# A helical minibinder against Exosporium protein C

The starting design was a 94-residue minibinder that laid its first and third helices against a surface made mostly of loops on Exosporium protein C from Bacillaceae.

Target sequence: MAQIVSYNASVPTNFNDSISRTVPTTQIILAEFGLTIPTIDTDVVLSGSVGLRSALGAPDVLFRVLRDSSVIASTISSPLAILEFRNIPLSFVDRNVTTVFHVYRLTAQLSTSSITTNATVVGPVSLIGNAIQD

Starting design: SLSKAEAKEIAKELWDAMDQFFEKASKKELSEEEKRYVEEIRSAYEKLKAKRPEYEDNPEEFIEEFKENVAPKIQEYRRYLRAEKFQKKLKSNQ

The two are predicted to dock like this:
């Protein structure tokens, strides 16, 4: 029977329109947490949410999840229309994570450099990790 | 429907975003084609700026006029940039 052997989360905000973080063409960190991995044969189930809005619209927004320095997941939002709000759900599994301790980060960046691009993280923002041993 | 307060907030966001757009455009080396798109956007935006006092009490009117007169030109420029980027990718993969 699978068991949760560790848990952590980073939840800057649970609410829409509660923060304002411009998404640049370089990487920004939206949420991060440390997670102890006490046993071998452990997978980490990651879930979360990012609320975006754009005044002028935006091209694809690239989201990544990192374990330490390694990218373990990515997703791309489709282009935002002018004045569009969009909530991006996140669901990933990081398999066979080594023991001791790791840092998980959720990041965002614009996929292209463009003066027409305007994307802002306005909330909600969360990243949740459950370490599961089978 | 939007309340007047909600419309004022959206209008402020649009005004601020356009100021940032032109600031970015002034700092970047634009191609001649890009300059034409930016100048069409500027011309449309300046017509709205000239009416700014009227919009103070009518933010919904500003939002509708922006969507009708400025937003399509921004979308045309964005489509141009996307098409240009796609052509670059095709050439670099050959």
């Amino acid at each position: 029977m699978a068991q949760i052997v560790s848990y952590n989360a980073s939840v800057p905000t649970n609410f829409n329109d509660s923060i304002s973080r411009t998404v640049p063409t370089t990487q920004i960190i939206l949420a991060e947490f440390g997670l102890t991995i006490p046993t071998i044969d452990t997978d980490v189930v990651l879930s979360g949410s990012v609320g975006l809005r754009s005044a002028l619209g935006a091209p694809d927004v690239l989201f990544r999840v990192l374990r330490d320095s390694s990218v373990i997941a990515s997703t791309i939002s489709s282009p935002l229309a002018i004045l569009e709000f969009r909530n991006i759900p996140l669901s990933f599994v990081d398999r066979n994570v080594t023991t001791v301790f790791h840092v998980y980060r959720l990041t965002a960046q614009l996929s292209t450099s463009s003066i027409t691009t305007n994307a802002t993280v306005v909330g909600p923002v969360s990243l949740i990790g459950n370490a599961i041993q089978d | 429907s939007l309340s007047k307060a909600e419309a004022k907030e959206i209008a402020k966001e649009l005004w601020d975003a356009m100021d940032q757009f032109f600031e970015k455009a002034s700092k970047k080396e634009l191609s001649e084609e890009e300059k034409r798109y930016v100048e069409e956007i500027r011309s449309a935006y300046e017509k709205l700026k000239a009416k700014r006092p009227e919009y103070e009490d009518n933010p919904e009117e500003f939002i509708e006029e922006f969507k009708e007169n400025v937003a399509p030109k921004i979308q045309e420029y964005r489509r141009y940039l996307r098409a240009e980027k796609f052509q670059k990718k095709l050439k670099s993969n050959q």

Nothing was measured in a laboratory: the structures were computed, and each effect was judged from the predicted interface.

Along helix 1, the binder's I10 and L14 rested on target L83, E13 formed a salt bridge with target R53, and A17 and M18 met target L56. Farther along, F21 and K24 reached target I115. From helix 3, F66 touched target L56, Q75 touched target I82, and Y77 lay against target I115 and T116. The binder's R78 made hydrogen bonds to the backbone of target L56, G57 and T116.

Each mutant was made from the best design up to that point, called the parent, and was compared with it. Residues belong to the binder unless marked as the target's.

## The contact faces of helices 1 and 3

The first mutant, E13K, reversed the charge of the glutamate that paired with target R53 and touched target A55. The result was a predicted loss. The mutant could not be placed reliably on the target, but a lysine here would probably have turned attraction to the arginine into repulsion.

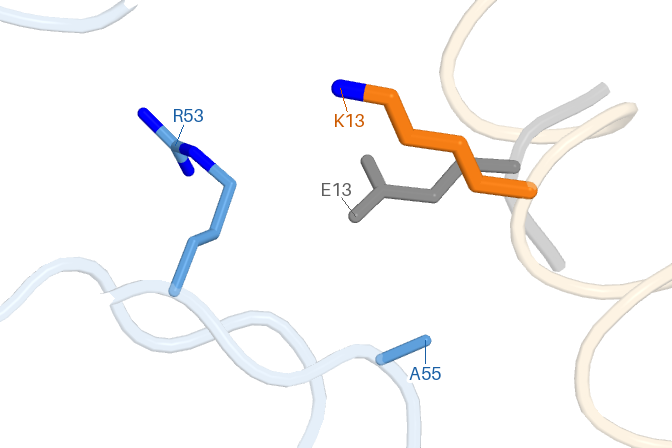
E13K beside target R53 and A55, with the old side chain in gray, the new one in orange and target residues in blue. Here and below, any dashes link polar atoms that lie close in one sampled model; the text follows the consensus of the predictions, so the two can differ.

I74K put a lysine in helix 3 where isoleucine had only grazed target L56. This brought a predicted loss, with no dependable binding pose. A lightly touching side chain can still be sheltered from water, which may have made a charge costly here.

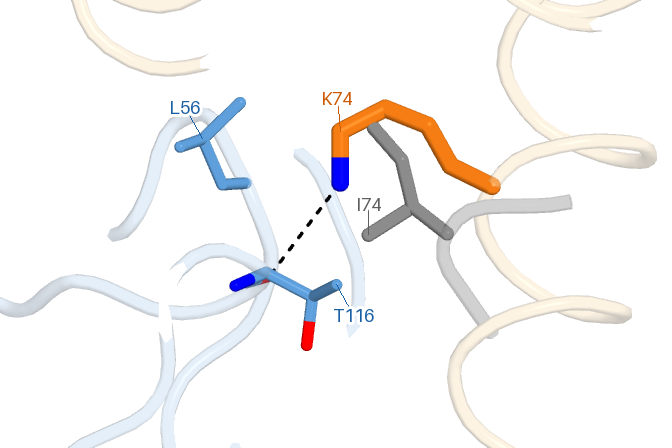
I74K near target L56 and T116.

L14I/F21Y/Q75M altered residues on both helices. L14 had touched target A55 and L83, F21 had touched target I115 and T116, and Q75 had met target I82. Together the swaps gave a predicted loss. The binder's placement became uncertain, and no single swap could be blamed.

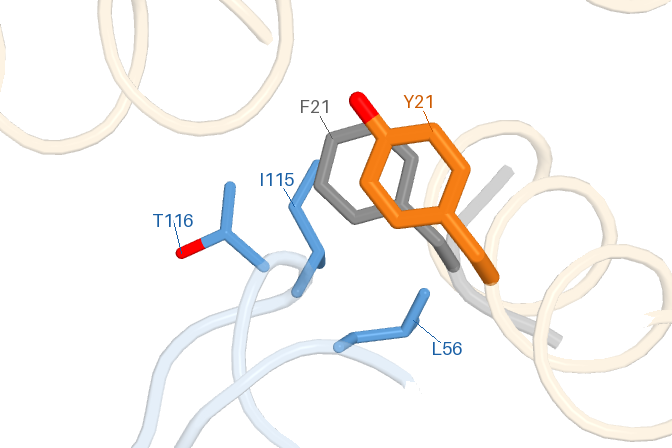
F21Y with target L56, I115 and T116.

L81Y enlarged a helix 3 leucine that brushed target S114 and T116. Predicted binding was essentially unchanged, so the parent was kept. The tyrosine settled against target S114, and K28 gained a hydrogen bond to the backbone of target S113. Contacts at an exposed rim may add little because they replace similar interactions with water.

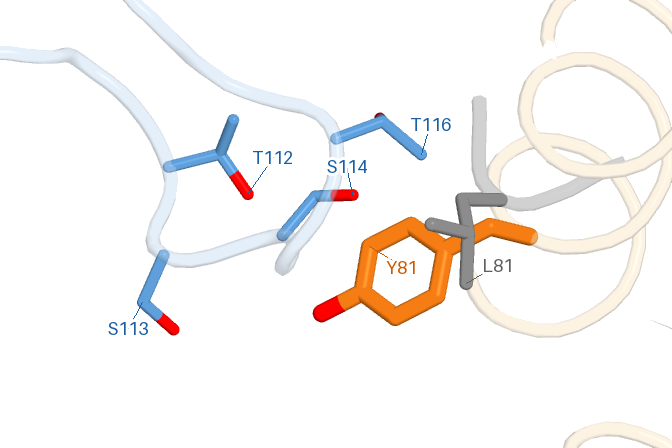
L81Y alongside target T112, S113, S114 and T116.

L81D replaced the same lightly engaged leucine with a short acid. There was neither a predicted gain nor a loss, and leucine stayed. The aspartate skimmed target S113 and S114. Elsewhere, K67 met target L83 and K85 bonded to the backbone of target S113, while R78 lost its hydrogen bond to target L56. Since both an aromatic ring and a charge were tolerated, position 81 appeared to be peripheral.

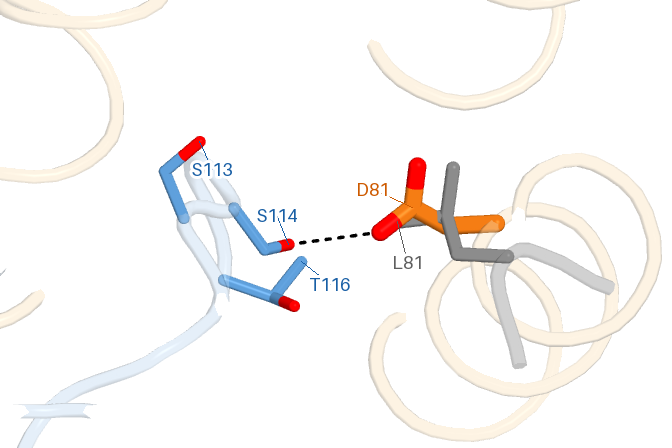
L81D alongside target S113, S114 and T116.

E13Q/I74E/R78F neutralized the partner of target R53, put an acid at the light contact with target L56, and replaced the arginine that bonded to the target's loop backbones. A predicted loss followed, leaving the starting design as the parent. No convincing pose emerged. Each swap had a plausible chemical cost, but this mutant could not separate them.

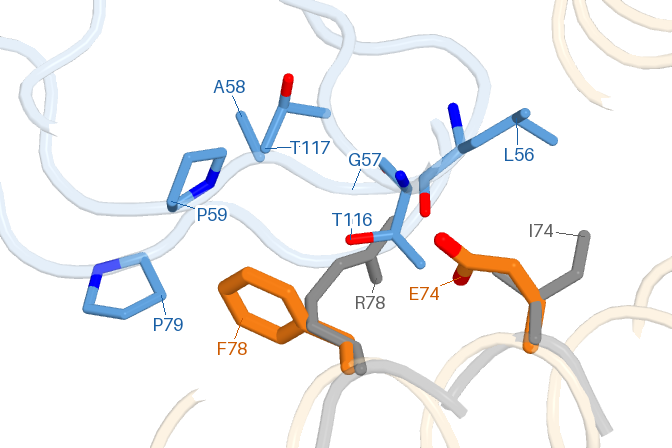
R78F and I74E among target L56, G57, A58, P59, P79, T116 and T117.

## The ends of the interface and the helix behind it

M18L/K28L/F62I/R79I introduced branched hydrophobic residues at four sites. M18 had rested on target L56, and K28, in the loop after helix 1, had brushed target S113, S114 and I115. Neither F62 nor R79 had a lasting target contact. The combination produced a predicted gain and became the parent.

L28 now lay against target I115, while L18 only grazed target L56 and F21 lost its contact with target T116. Pairing leucine with an exposed isoleucine was an attractive explanation, since it would shield both from water. The other swaps could also have helped, perhaps by adjusting the binder's own fold.

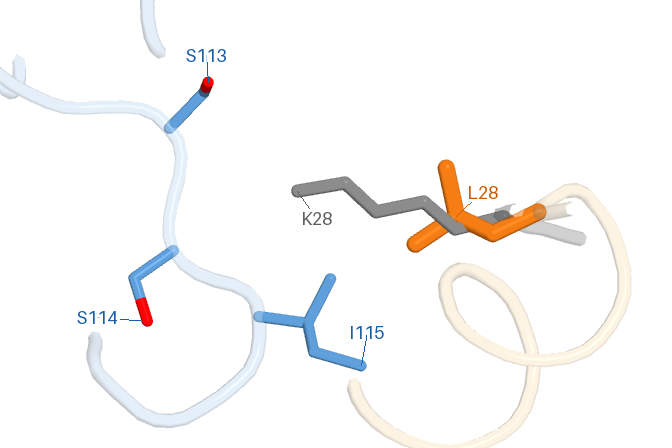
K28L next to target S113, S114 and I115.

E9Q exchanged an acid for an amide at a helix 1 position that had no consistent contact with the target. It gave a predicted gain and was carried forward. The glutamine came just within reach of target D17 and R53. Such faint contacts explained little, although removing a negative charge near the target's aspartate may have helped.

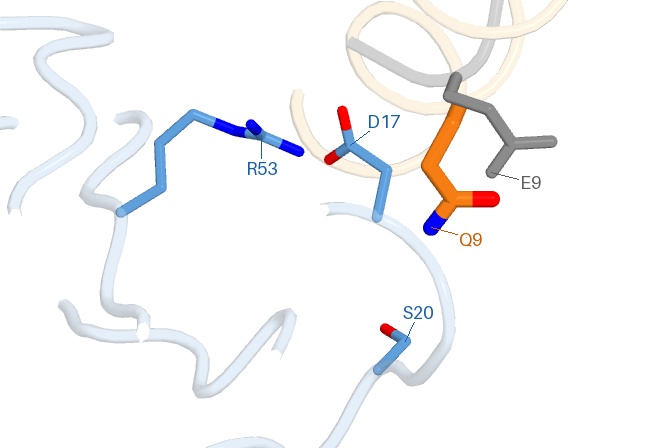
E9Q near target D17, S20 and R53.

A44L added bulk in helix 2, where alanine had stood clear of the target. The outcome was a predicted loss, and the swap was dropped. Leucine did not engage the target either, yet the interface shifted. A17 gained contact with target N118, F21 with target T116, and K24 bonded to the backbone of target T117, while R78 lost its hydrogen bond to target T116. The larger side chain may have displaced the helices, and the added contacts evidently did not compensate.

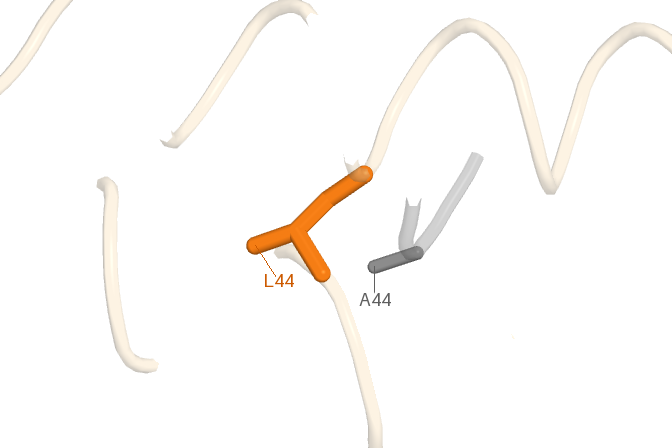
A44L, with no target residue close enough to be drawn.

## The surface around target A55 and L56

R78F was next made alone. In this parent, the arginine bonded to the backbone of target L56 and T116 and lay against target A58 and T116. Its replacement caused a predicted loss. Phenylalanine still touched target T116, but its ring could not supply the hydrogen bonds. L18 gained packing with target L56 and I74 with target I82, while Q75 lost its contact there. Nonpolar contact therefore seemed a poor substitute for arginine's bonds to the loop backbones.

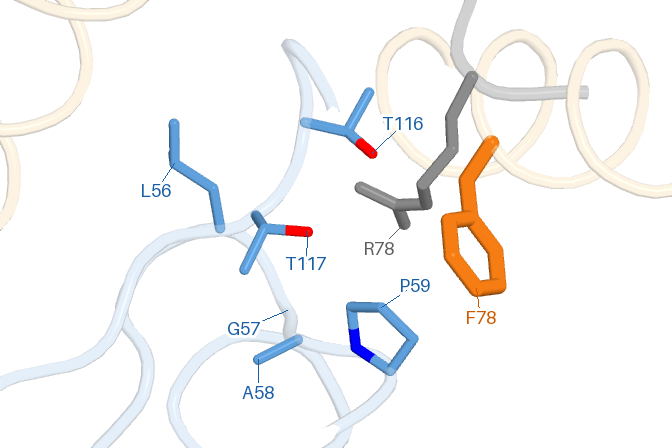
R78F among target L56, G57, A58, P59, T116 and T117.

F66Y added a hydroxyl to a helix 3 ring that by now sat against target I82 and L83. A predicted gain made this mutant the new parent. Tyrosine kept both contacts, touched target A55 and formed a hydrogen bond to its backbone, although Q75 lost contact with target I82. The likely advantage was that the swap satisfied an exposed backbone group while preserving the ring's hydrophobic packing.

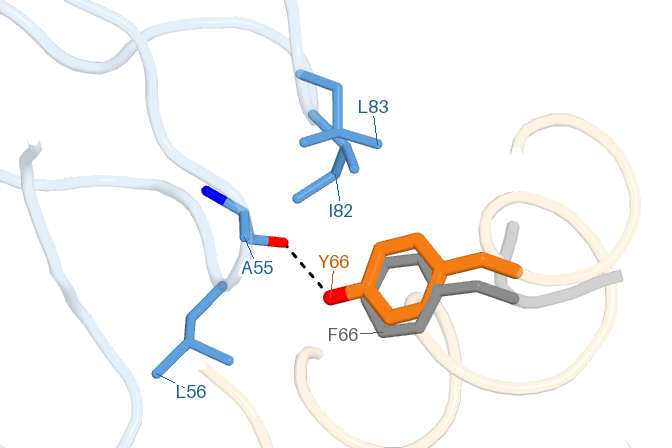
F66Y with target A55, L56, I82 and L83.

L14E/A17L/L28E changed a leucine that skimmed target A55 and L83, an alanine that rested on target L56, and the loop leucine against target I115. The predicted loss was large, and no reliable complex was obtained. A partly buried acid at 14, crowding at 17 and lost hydrophobic contact at 28 were all possible causes, but none was tested alone.

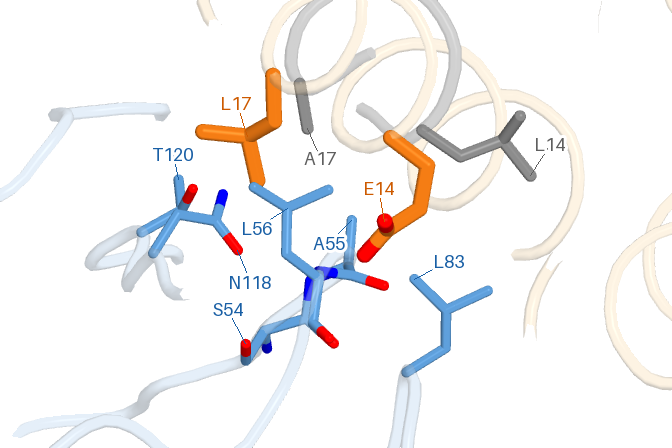
A17L and L14E laid onto the parent's pose, with target S54, A55, L56, L83, N118 and T120.

## From target D17 across to target T116

In E6N/L14I/N58D, the residues replaced were a glutamate close to the like charge of target D17, the leucine that lightly touched target A55 and L83, and a loop asparagine with no regular target contact. This mutant showed a predicted gain, and all three swaps were kept.

N6 lay against target D17 and hydrogen-bonded to it, and I14 packed against target L83. D58 stayed off the target, while Y66 lost contact with target I82. Relief of repulsion and a better hydrophobic fit were both plausible contributions. L14I had also been part of the unfavorable L14I/F21Y/Q75M mutant, which showed why a swap should not be judged by its companions.

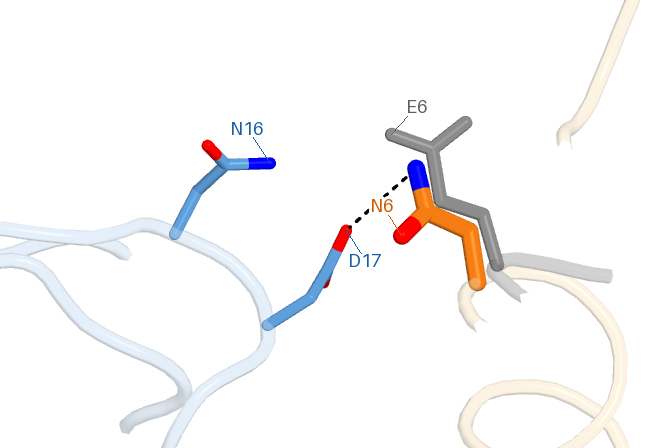
E6N beside target N16 and D17.

Y77Q removed the helix 3 ring that covered target I115 and T116. It led to a large predicted loss, and the binder no longer had a well-defined position. A flexible, polar glutamine probably could not replace the broad surface that tyrosine offered this loop.

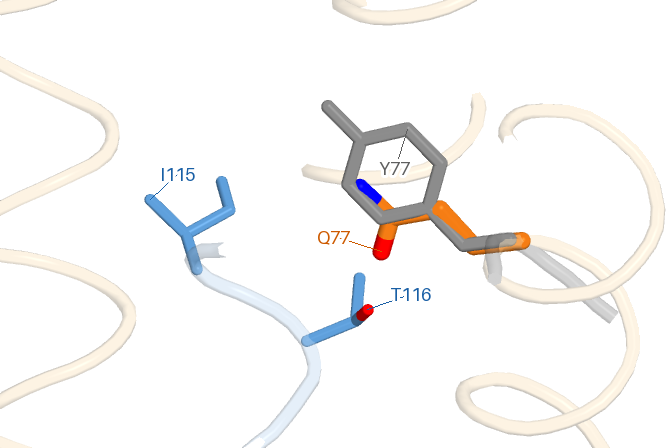
Y77Q laid onto the parent's pose, with target I115 and T116.

I74E, this time alone, replaced an isoleucine in glancing contact with target L56 and T116. Here too the predicted loss was large, with no trustworthy pose. Both charge signs had now been unfavorable at this position, which suggested that the difficulty lay in burying a charge or giving up hydrophobic packing.

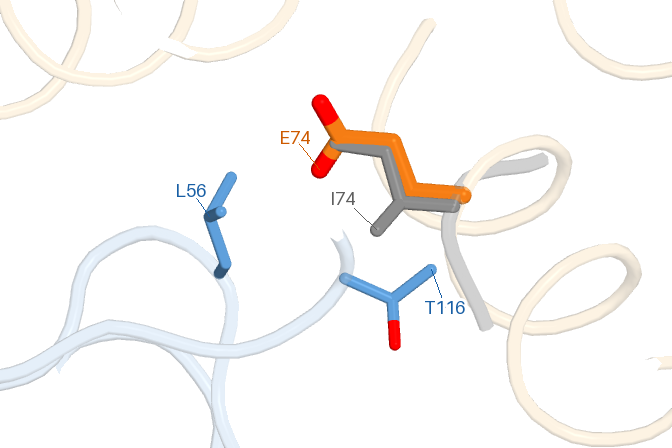
I74E laid onto the parent's pose, with target L56 and T116.

## The rim and the binder's outer positions

N6E restored the original glutamate in place of the asparagine bonded to target D17. The prediction hardly moved, and N6 was retained. The hydrogen bond disappeared and the like charges were neighbors again, apparently at little cost. The earlier gain from E6N/L14I/N58D thus probably owed more to L14I, N58D or both than to its most conspicuous new bond.

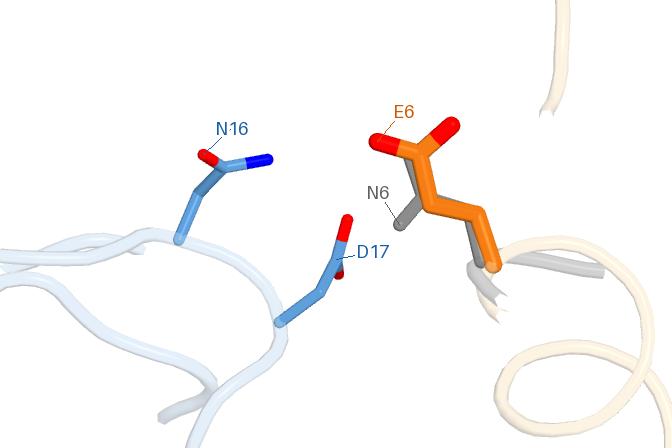
N6E beside target N16 and D17.

I62L changed the branching of a helix 3 residue that made no persistent target contact. Predicted binding held level, so isoleucine remained. Leucine also stayed off the target, and the two similar side chains presumably served the fold about equally well.

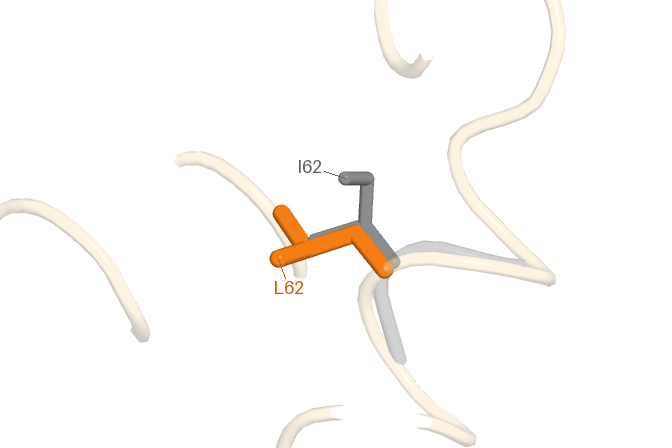
I62L, with no target residue within drawing range.

A5K added a positive charge early in helix 1, where alanine had not engaged the target. No clear predicted gain or loss resulted, and the parent stood. The lysine found no stable partner on the target and probably faced solvent.

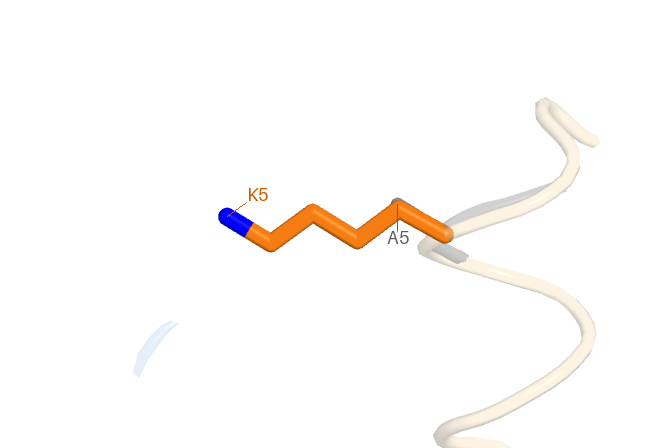
A5K, with no target residue near enough to show.

Q87E placed an acid late in helix 3, at a glutamine outside the interface. The swap was predicted to be neutral and was not adopted. Glutamate likewise made no lasting contact, so its charge was probably too remote to matter.

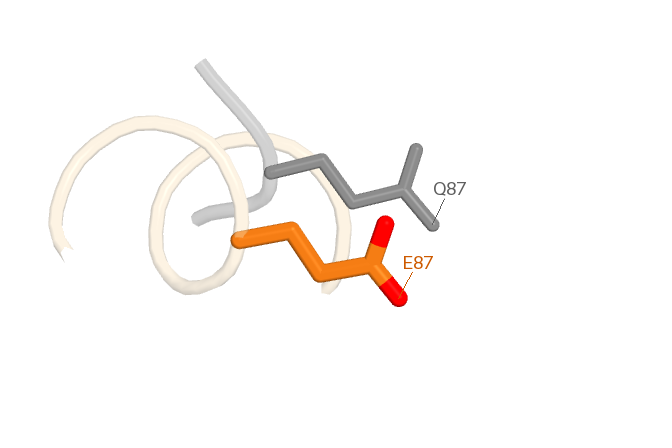
Q87E, with no target residue close enough to appear.

## The interface as a whole

The best design was the one produced by E6N/L14I/N58D. It carried E6N/E9Q/L14I/M18L/K28L/N58D/F62I/F66Y/R79I, had a confidently modelled interface, and represented a large predicted gain over the start.

Final design: SLSKANAKQIAKEIWDALDQFFEKASKLELSEEEKRYVEEIRSAYEKLKAKRPEYEDDPEEIIEEYKENVAPKIQEYRIYLRAEKFQKKLKSNQ

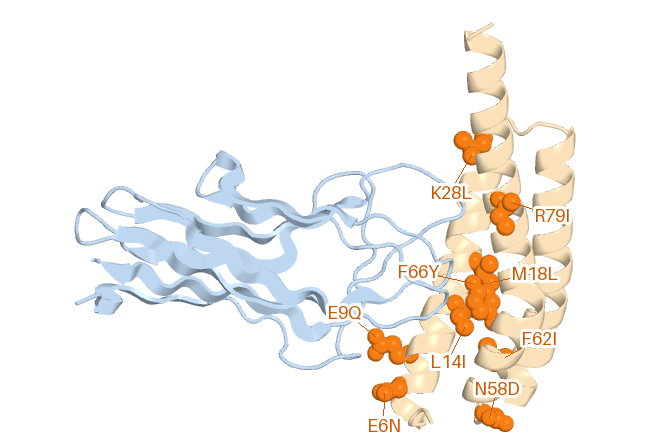
The final complex, with the target in pale blue, the binder in pale orange and side chains that differ from the start as orange spheres.

The predictions favored a binder that covered the hydrophobic residues on the target's loops. I10, I14, Y66 and K67 gathered around target L83, and the small A17 and A71 met target L56 and I82, respectively. F21, K24, L28 and Y77 surrounded target I115, with the ring at 77 strongly preferred to glutamine.

Within this surface, the favored polar groups were a glutamate at 13 facing target R53, a tyrosine at 66 bonding to the backbone of target A55, and an arginine at 78 bridging the backbones of target L56 and T116. Near target D17, a neutral amide was preferred at 9, whereas position 6 accepted either asparagine or glutamate. Positions 5, 62, 81 and 87 tolerated the swaps tried.

The changes to avoid, by these predictions, were a charge of either sign at 74, charge reversal at 13, loss of the ring at 77, a nonpolar ring in place of arginine at 78, and added bulk at 44. Acids at 14 and 28 combined with a larger residue at 17 were also strongly disfavored.